Biochemist: The target is a PhnB-like domain-containing protein from a Zunongwangia species: MVTVNAYLSFNGNSEEAFNFYKSVLGNEFSFIGRYKDMPSPDQPIPESEYNKIMHISLPIGQRTTLYGADMTEAFG

The starting antibody Fv, numbered sequentially along each chain, is: VH: QVQLVQSGAEVKKPGASVKVSCKASGYVFILHEMNWVRQAPGQGLEWIGWIRILRGKTKYNEKFKGRVTMTRDTSISTAYMELSRLRSDDTAVYYCATTLYPYSRAPAYWGQGTLVTVSS VL: DIQMTQSPSSLSASVGDRVTITCKASQNVQKWLAWFQQKPGKAPKALIYSGTSLQSGVPSRFSGSGSGTDFTLTISSLQPEDFATYYCQQDWASPYTFGQGTKLEIK

Folding the sequences together gives this model.
Amino acid sequence: MVTVNAYLSFNGNSEEAFNFYKSVLGNEFSFIGRYKDMPSPDQPIPESEYNKIMHISLPIGQRTTLYGADMTEAFG
Amino acid sequence: QVQLVQSGAEVKKPGASVKVSCKASGYVFILHEMNWVRQAPGQGLEWIGWIRILRGKTKYNEKFKGRVTMTRDTSISTAYMELSRLRSDDTAVYYCATTLYPYSRAPAYWGQGTLVTVSS
Amino acid sequence: DIQMTQSPSSLSASVGDRVTITCKASQNVQKWLAWFQQKPGKAPKALIYSGTSLQSGVPSRFSGSGSGTDFTLTISSLQPEDFATYYCQQDWASPYTFGQGTKLEIK
């Protein structure tokens, strides 16, 4: 059986998009994390990016998960 | 279950290159970083660098910059580390170790190790 | 580079003992500290991440504490399978350096 897991990239609106997906699909996020949650002196985070999504996961089936992130310079 | 299976032991002469492979299974390979760590005989652990699998971004320990290249092939869930211009003090066991990013930058699961021996 | 210094370098203990191992960073690493166990001829095994978080599948007798520069790994009641070498690693700033190790031996 083939499974497909999508990774979606956004420019700052991934949280809004994933909240919409959750409202339609009825599942809960399995993870939500922001750039401020993993600070690094190697790649300082501008204040405008603190609350952007570094990683978000929404299960949409027993073997399928939708992943997302907001693209930043700190995360390649 | 998460499993990292590395290529077999290598014997090299000074000045040669070695490329170690690390085949991953049991997790979503592209979501995480693969670390490489080495351990010289009777010594502690030394971090070499990481590769972020999704887009291939790398970070190398300055000690190895210019001699190390980390790559991956997502079609076969395999990461690679190549070390060039080998010296006798590069003799070590080389480990791949995946993070479970974004929970931590620290390795969570380790491969079995690959002994690389550099001798004339 | 951030240097990680473990204490003690080695210790002997008996089954059932409470054991503590410390790790001191040369700079503030916040909570970004991990602990690993390594047995001879084997790869390291992750125990603790982010200072205090227990890795999945690790027995609850292992715990981590501390932040900043001073960190402690505690084994609340030593078991026969716990005799090994223990390493800390900071994952705050690259290079992600390890401590020199602490060898825990059976008394």
């Amino acid at each position: 059986m083939v499974t497909v897991n999508a990774y979606l990239s956004f420019n700052g609106n991934s949280e809004e998009a994933f909240n919409f997906y959750k409202s339609v699909l009825g599942n809960e996020f399995s993870f939500i994390g922001r750039y401020k949650d993993m600070p690094s002196p190697d790649q300082p985070i501008p204040e405008s990016e603190y609350n952007k999504i570094m990683h978000i996961s929404l299960p949409i089936g027993q073997r399928t998960t939708l992943y997302g992130a907001d693209m930043t310079e700190a995360f390649g | 279950q998460v499993q990292l299976v590395q290529s077999g032991a290598e014997v090299k002469k000074p000045g040669a290159s070695v490329k170690v492979s690390c085949k991953a299974s049991g997790y979503v390979f592209i979501l995480h970083e693969m670390n490489w760590v080495r351990q010289a005989p009777g010594q502690g652990l030394e971090w070499i660098g990481w590769i972020r699998i999704l887009r291939g971004k790398t970070k190398y320990n300055e000690k190895f910059k210019g001699r190390v290249t980390m790559t991956r092939d997502t079609s076969i869930s395999t990461a690679y580390m190549e070390l060039s211009r080998l010296r006798s003090d590069d003799t070590a066991v080389y480990y791949c170790a995946t993070t479970l990013y974004p929970y931590s930058r620290a390795p969570a699961y380790w491969g079995q190790g690959t002994l690389v021996t550099v001798s004339s | 580079d951030i240097q990680m210094t473990q204490s003690p370098s080695s210790l002997s203990a008996s089954v059932g003992d409470r054991v503590t191992i410390t790790c001191k960073a040369s700079q503030n690493v916040q909570k970004w500290l991990a602990w690993f166990q390594q047995k001879p001829g084997k790869a390291p095994k992750a125990l603790i991440y982010s200072g205090t978080s227990l890795q999945s599948g690790v027995p609850s007798r292992f715990s981590g504490s501390g932040s900043g520069t001073d960190f402690t790994l505690t084994i609340s009641s030593l078991q026969p399978e716990d005799f090994a070498t223990y390493y800390c690693q900071q994952d705050w700033a690259s290079p992600y350096t390890f401590g020199q190790g602490t060898k825990l031996e059976i008394k």

Structural biologist: All the structures and binding effects we discuss are computed predictions, not measurements.

Biochemist: How would tryptophan in place of heavy-chain Tyr103 change the interaction with the target?

Structural biologist: It likely wouldn't change it, according to the prediction, so the starting design remains our baseline. Either ring rests against target Phe31, although heavy-chain Arg105 loses its hydrogen bond to the target's Met38 backbone.

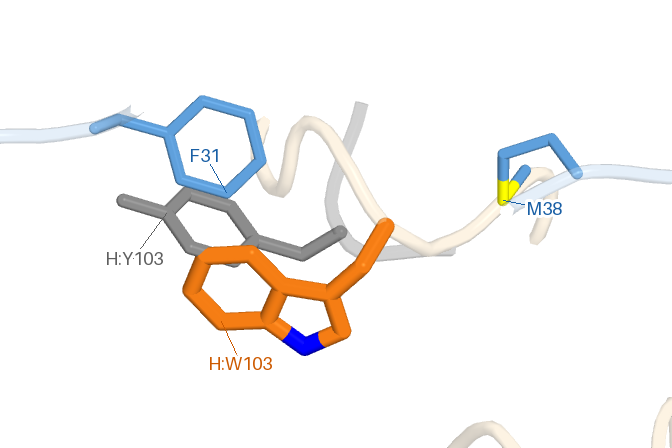
Tryptophan (orange) in place of heavy-chain Tyr103 (gray), with target Phe31 and Met38 (blue). These views use one predicted model apiece and draw its polar contacts as dashes; some don't hold up in repeat predictions, and the text doesn't count them.

Biochemist: Does glycine in place of heavy-chain Arg105 give the target a stronger partner?

Structural biologist: No, a far weaker one is predicted. The arginine lies against target Met38 and hydrogen-bonds to the backbone of Met38 and Pro39. Glycine has no side chain to do this, and the mutant cannot be placed reliably on the target.

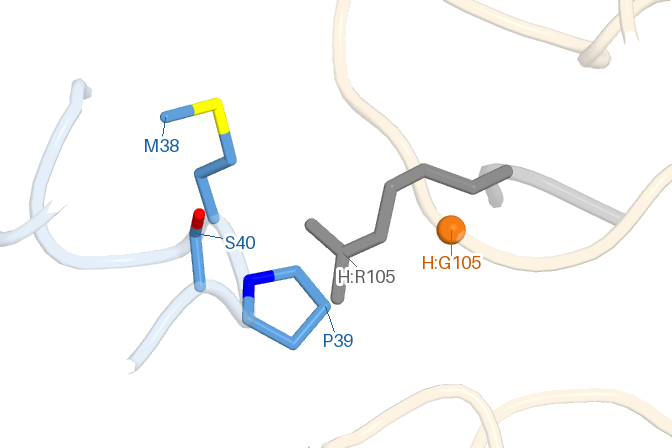
Glycine in place of heavy-chain Arg105, with target Met38, Pro39 and Ser40.

Biochemist: Briefly, what about lysine in place of heavy-chain Arg55 with aspartate in place of heavy-chain Pro102?

Structural biologist: They impair predicted binding. Proline contacts target Phe31, Met54 and His55, whereas aspartate only grazes Phe31. Lysine keeps target Gly76 but loses Met71. A charge may suit that largely nonpolar Phe31 patch poorly, but either mutation could be responsible.

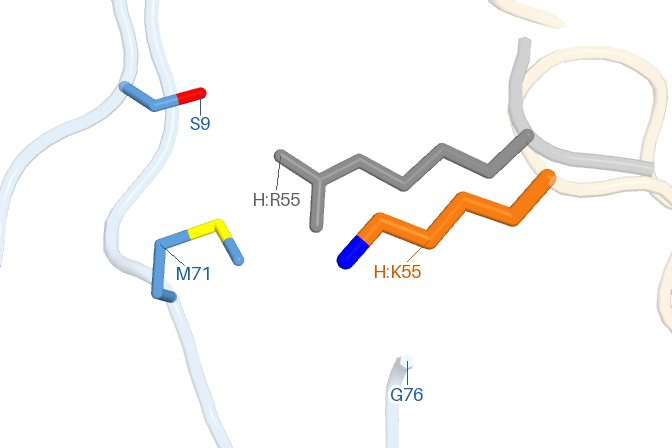
Lysine in place of heavy-chain Arg55, with target Ser9, Met71 and Gly76.

Biochemist: In the heavy chain, how would lysine in place of Val28, asparagine in place of Pro102 and glutamate in place of Ser104 affect the interaction?

Structural biologist: They would greatly weaken it in the model. Asparagine contacts target Met54 and bonds to its backbone, but gives up Phe31 and His55. Lysine and glutamate make little or no contact, like their predecessors. Heavy-chain Leu31 and Leu54 also lose target Tyr67 and Tyr7, respectively. No single mutation can be blamed.

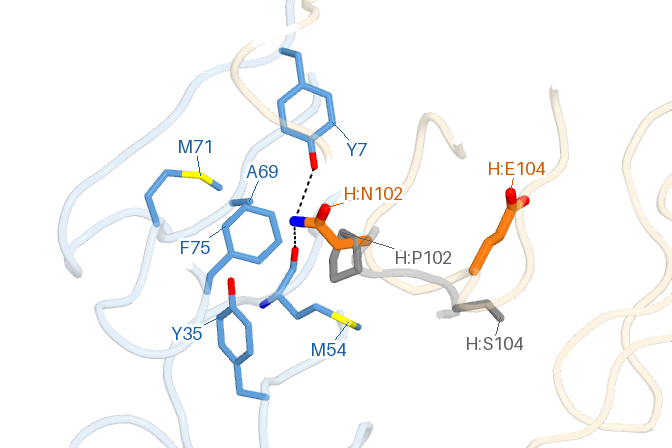
Asparagine and glutamate in place of heavy-chain Pro102 and Ser104, with the old binder overlaid on the new pose and target Tyr7, Met54 and Phe75 shown.

Biochemist: Does tyrosine in place of heavy-chain Pro102 make a stronger partner than the baseline?

Structural biologist: Yes, it is predicted to, and this mutant becomes the baseline. Tyrosine keeps target Phe31 and His55 while giving up Met54. Its broad aromatic face plausibly suits those two rings better than proline does.

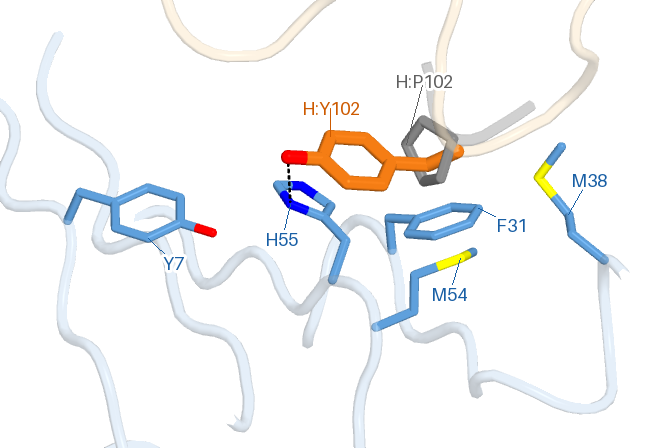
Tyrosine in place of heavy-chain Pro102, with target Phe31, Met54 and His55.

Biochemist: Aspartate in place of heavy-chain Glu33, plus valine in place of heavy-chain Arg55: the effect on binding?

Structural biologist: A predicted improvement, so both carry forward. Neither acidic residue steadily touches the target. Valine keeps the contact arginine now has with target Phe75 but drops its hydrogen bond to Ser9. Heavy-chain Arg52 gains packing against target Phe75, heavy-chain Lys57 bonds to the target's Glu73 backbone, and light-chain Trp92 gains a backbone bond to target Ser40. The shorter side chains may let their neighbours settle, though their contributions can't be separated.

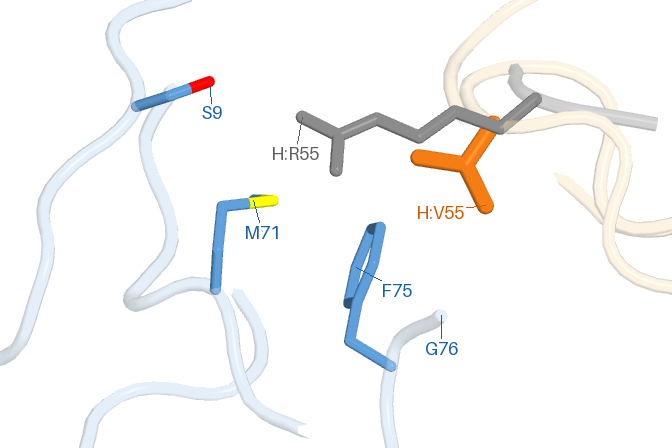
Valine in place of heavy-chain Arg55, with target Ser9, Phe75 and Gly76.

Biochemist: How would serine in place of heavy-chain Val55 change the interaction?

Structural biologist: It would be expected to weaken it. Serine touches target Gly76 instead of Phe75. Heavy-chain Arg52 also stops packing against that ring, and heavy-chain Lys57 loses both bonds to the target backbone. Valine's nonpolar bulk probably helps seat this loop, CDR-H2.

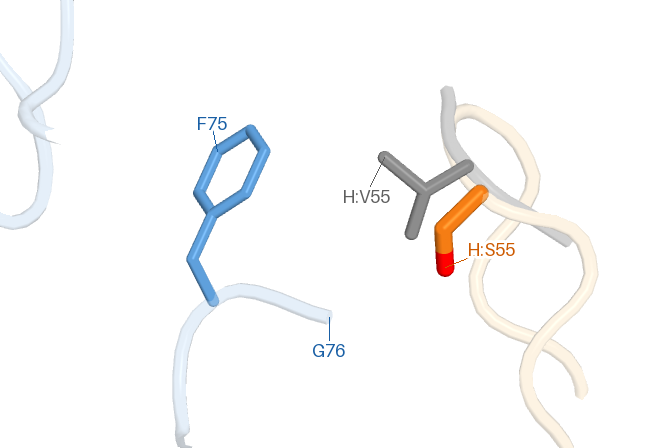
Serine in place of heavy-chain Val55, with target Phe75 and Gly76.

Biochemist: Could you check whether aspartate in place of heavy-chain Lys57 gives a stronger partner?

Structural biologist: It gives a much weaker one, as modelled. Lysine bonds to the backbone of target Glu73 and Ala74 and lies against Gly76. Aspartate cannot donate hydrogen bonds to backbone carbonyls and makes no lasting contact. Heavy-chain Arg52 loses its bonds to that stretch too.

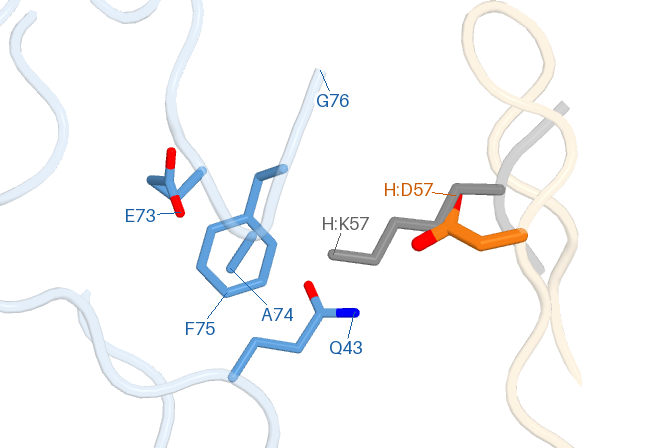
Aspartate in place of heavy-chain Lys57, with target Glu73, Ala74 and Gly76.

Biochemist: Briefly: histidine in place of light-chain Trp92, and binding?

Structural biologist: A large predicted loss. Tryptophan spans target Pro39, Ser40 and Pro41, with a backbone hydrogen bond to Ser40. Histidine retains only Pro41, suggesting that this proline-rich loop needs a broader ring to lie against.

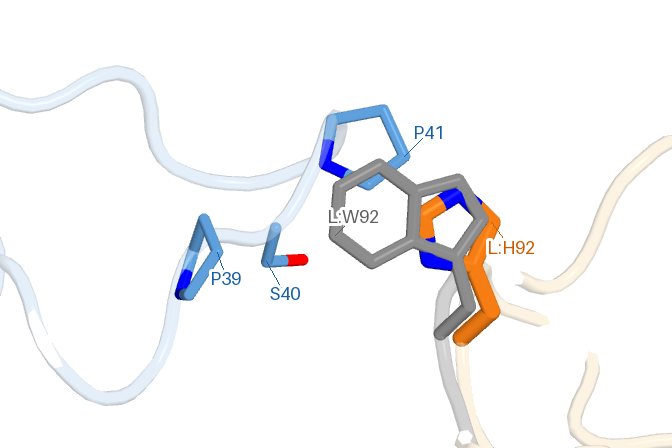
Histidine in place of light-chain Trp92, with target Pro39, Ser40 and Pro41.

Biochemist: What would proline in place of heavy-chain Arg52 do to the interaction?

Structural biologist: It would sharply weaken it in the model. Arginine packs against target Phe75 and bonds to the backbone of Ala74 and Phe75. Proline does neither, and heavy-chain Lys57 loses its bonds as well. A new salt bridge between heavy-chain Lys59 and target Asp42 apparently cannot compensate.

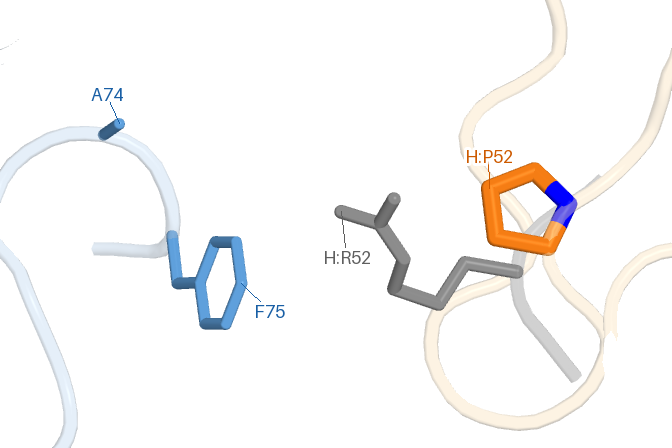
Proline in place of heavy-chain Arg52, with target Ala74 and Phe75.

Biochemist: Do we get a stronger partner with phenylalanine in place of both heavy-chain Arg105 and light-chain Trp32, plus aspartate in place of light-chain Ser94?

Structural biologist: No, the prediction is a far weaker one. In the baseline, the arginine and tryptophan both meet target Met38, and the serine bonds to target Asp42. Losing arginine's hydrogen bonds or bringing two acids together could hurt, but the mutant's placement is too uncertain to say.

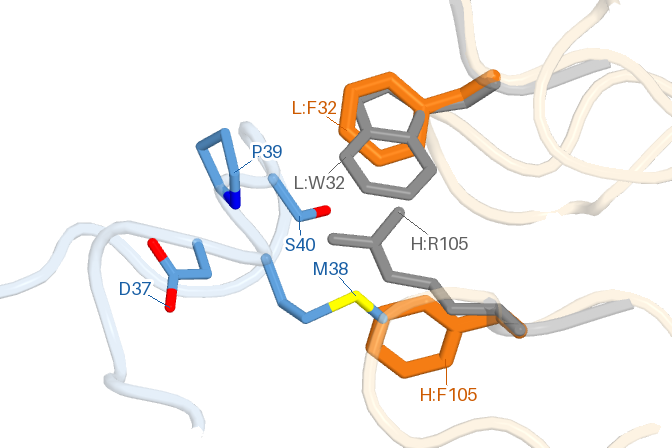
Phenylalanine in place of heavy-chain Arg105 and light-chain Trp32, overlaid on the earlier pose, with target Met38 and Pro39.

Biochemist: Valine in place of heavy-chain Leu31, arginine in place of heavy-chain Tyr101 and isoleucine in place of light-chain Gln30: what happens to binding?

Structural biologist: It improves in the prediction, and all three join the baseline. Valine keeps target Tyr7 and Tyr67 but loses His55. The other two positions make little or no contact before or after. Heavy-chain Val28 now packs against target Tyr67, and heavy-chain Val55 against target Gly76. That may reflect a closer fit, but the contacts don't reveal which mutation helps.

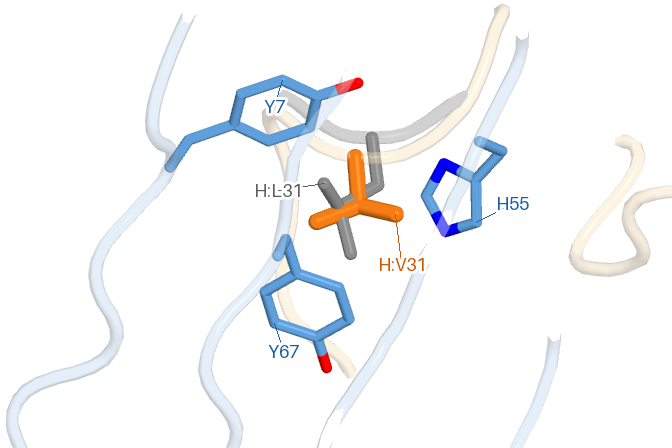
Valine in place of heavy-chain Leu31, with target Tyr7, His55 and Tyr67.

Biochemist: How would tyrosine in place of heavy-chain Lys57 alter the interaction?

Structural biologist: It would be expected to weaken it greatly. The ring reaches target Phe75, but lysine's bonds to the Glu73 and Ala74 backbone disappear, and heavy-chain Arg52 loses its hold there. As with aspartate, the likely problem is the missing flexible, positively charged donor.

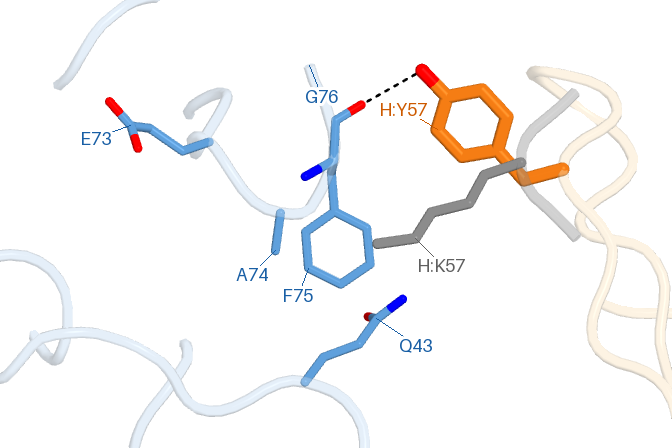
Tyrosine in place of heavy-chain Lys57, with target Glu73, Ala74 and Phe75.

Biochemist: Does lysine in place of heavy-chain Leu54 give the target a stronger partner?

Structural biologist: No, a much weaker one is computed. Leucine touches both target Tyr7 and Phe75. Lysine keeps Tyr7 and bonds to target Ser9 but loses Phe75, while heavy-chain Val55 loses target Phe75 and Gly76. Nonpolar packing seems worth more here than an added hydrogen bond.

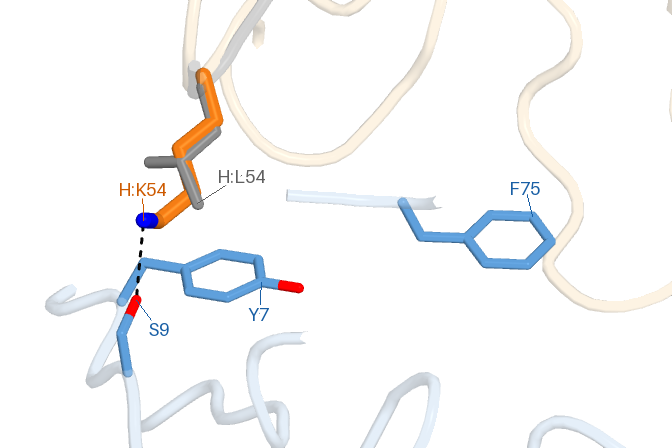
Lysine in place of heavy-chain Leu54, with target Tyr7, Ser9 and Phe75.

Biochemist: Briefly, lysine in place of heavy-chain Val31 with valine in place of light-chain Ser94?

Structural biologist: They severely impair predicted binding. Lysine keeps target Tyr7 and Tyr67 and adds His55, but puts a charge among rings. Valine keeps the backbone bond to target Asp42 but lacks serine's hydroxyl bond. Light-chain Trp92 also loses its bond to target Ser40, and light-chain Ala93 leaves target Pro41. Either mutation could be costly.

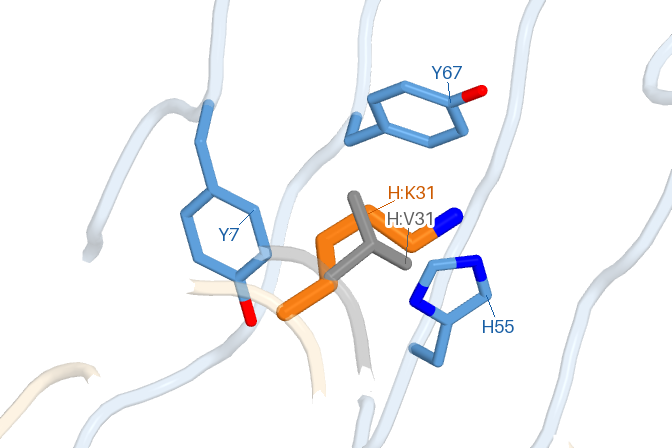
Lysine in place of heavy-chain Val31, with target Tyr7, His55 and Tyr67.

Biochemist: How would threonine in place of heavy-chain Val55, proline in place of heavy-chain Tyr103 and alanine in place of light-chain Ser94 change things?

Structural biologist: They would weaken the modelled interaction. Threonine preserves valine's contacts. In this baseline, the tyrosine covers target Phe31, Gly33 and Asp37, bonding to Asp37 and the Ile32 backbone; proline trades all that for target Met38. Alanine loses the side-chain bond to target Asp42. These losses are plausible causes, though none is isolated.

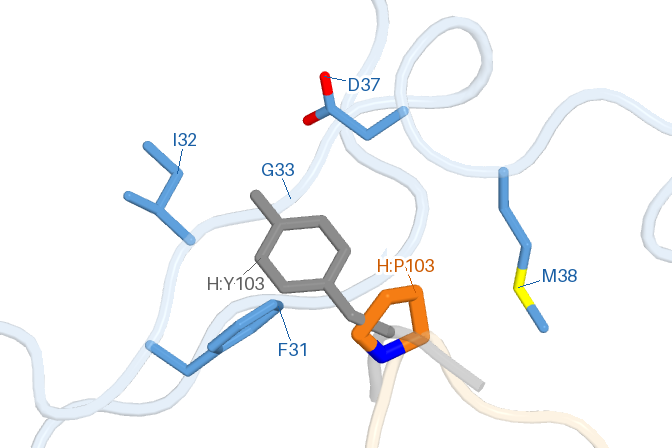
Proline in place of heavy-chain Tyr103, with target Phe31, Ile32, Gly33, Asp37 and Met38.

Biochemist: Does asparagine in place of heavy-chain Ser104, with leucine in place of light-chain Trp32, make a stronger partner?

Structural biologist: No, a weaker one is predicted. Asparagine, like serine, only brushes target Met38, while leucine loses tryptophan's contact with it. Heavy-chain Arg105 and light-chain Trp92 also lose their hydrogen bonds to that target loop. The large ring may support this arrangement, though asparagine could share the blame.

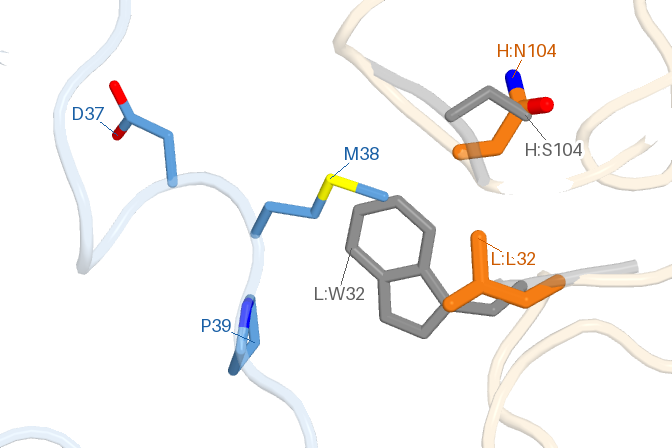
Leucine in place of light-chain Trp32 and asparagine in place of heavy-chain Ser104, with target Asp37, Met38 and Pro39.

Biochemist: Which design comes out best overall?

Structural biologist: The one with heavy-chain Val31, Asp33, Val55, Arg101 and Tyr102, plus light-chain Ile30. It is predicted to bind far better than the start, with a confidently modelled interface: VH: QVQLVQSGAEVKKPGASVKVSCKASGYVFIVHDMNWVRQAPGQGLEWIGWIRILVGKTKYNEKFKGRVTMTRDTSISTAYMELSRLRSDDTAVYYCATTLRYYSRAPAYWGQGTLVTVSS VL: DIQMTQSPSSLSASVGDRVTITCKASQNVIKWLAWFQQKPGKAPKALIYSGTSLQSGVPSRFSGSGSGTDFTLTISSLQPEDFATYYCQQDWASPYTFGQGTKLEIK

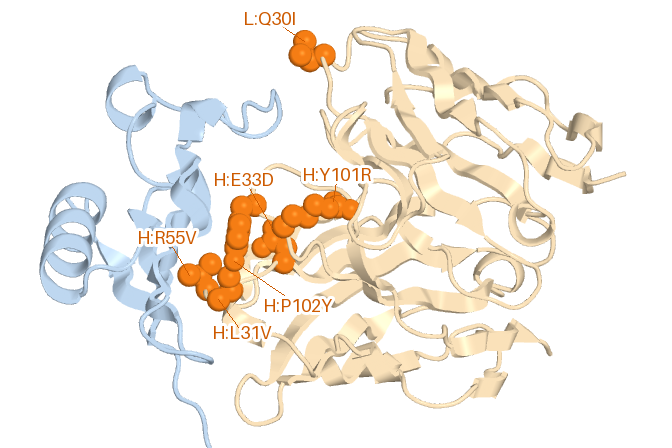
The final complex, with the target pale blue, the binder pale orange and side chains that differ from the start as orange spheres.

Biochemist: So what does this target want from a binder?

Structural biologist: The predictions favor long, positively charged donors facing its backbone: heavy-chain Arg52 and Lys57 for target Glu73 through Phe75, and heavy-chain Arg105 for target Met38 and Pro39.

They also favor aromatic rings. Heavy-chain Tyr102 meets target Phe31 and His55, and heavy-chain Tyr103 shares that phenylalanine, with tryptophan doing about as well in the starting design. Light-chain Trp92 covers target Pro39 through Pro41. Around target Tyr7 and Phe75, the preference is for aliphatic side chains, heavy-chain Leu54 and Val55.

Less certainly, since they change only in combinations, the predictions support heavy-chain Val31 against target Tyr7 and Tyr67, light-chain Trp32 against target Met38, and the light-chain Ser94 hydroxyl beside target Asp42.

They argue against removing the backbone-binding donors, shrinking the large rings, or putting charged or small polar side chains on the nonpolar patches, even when that adds a contact elsewhere.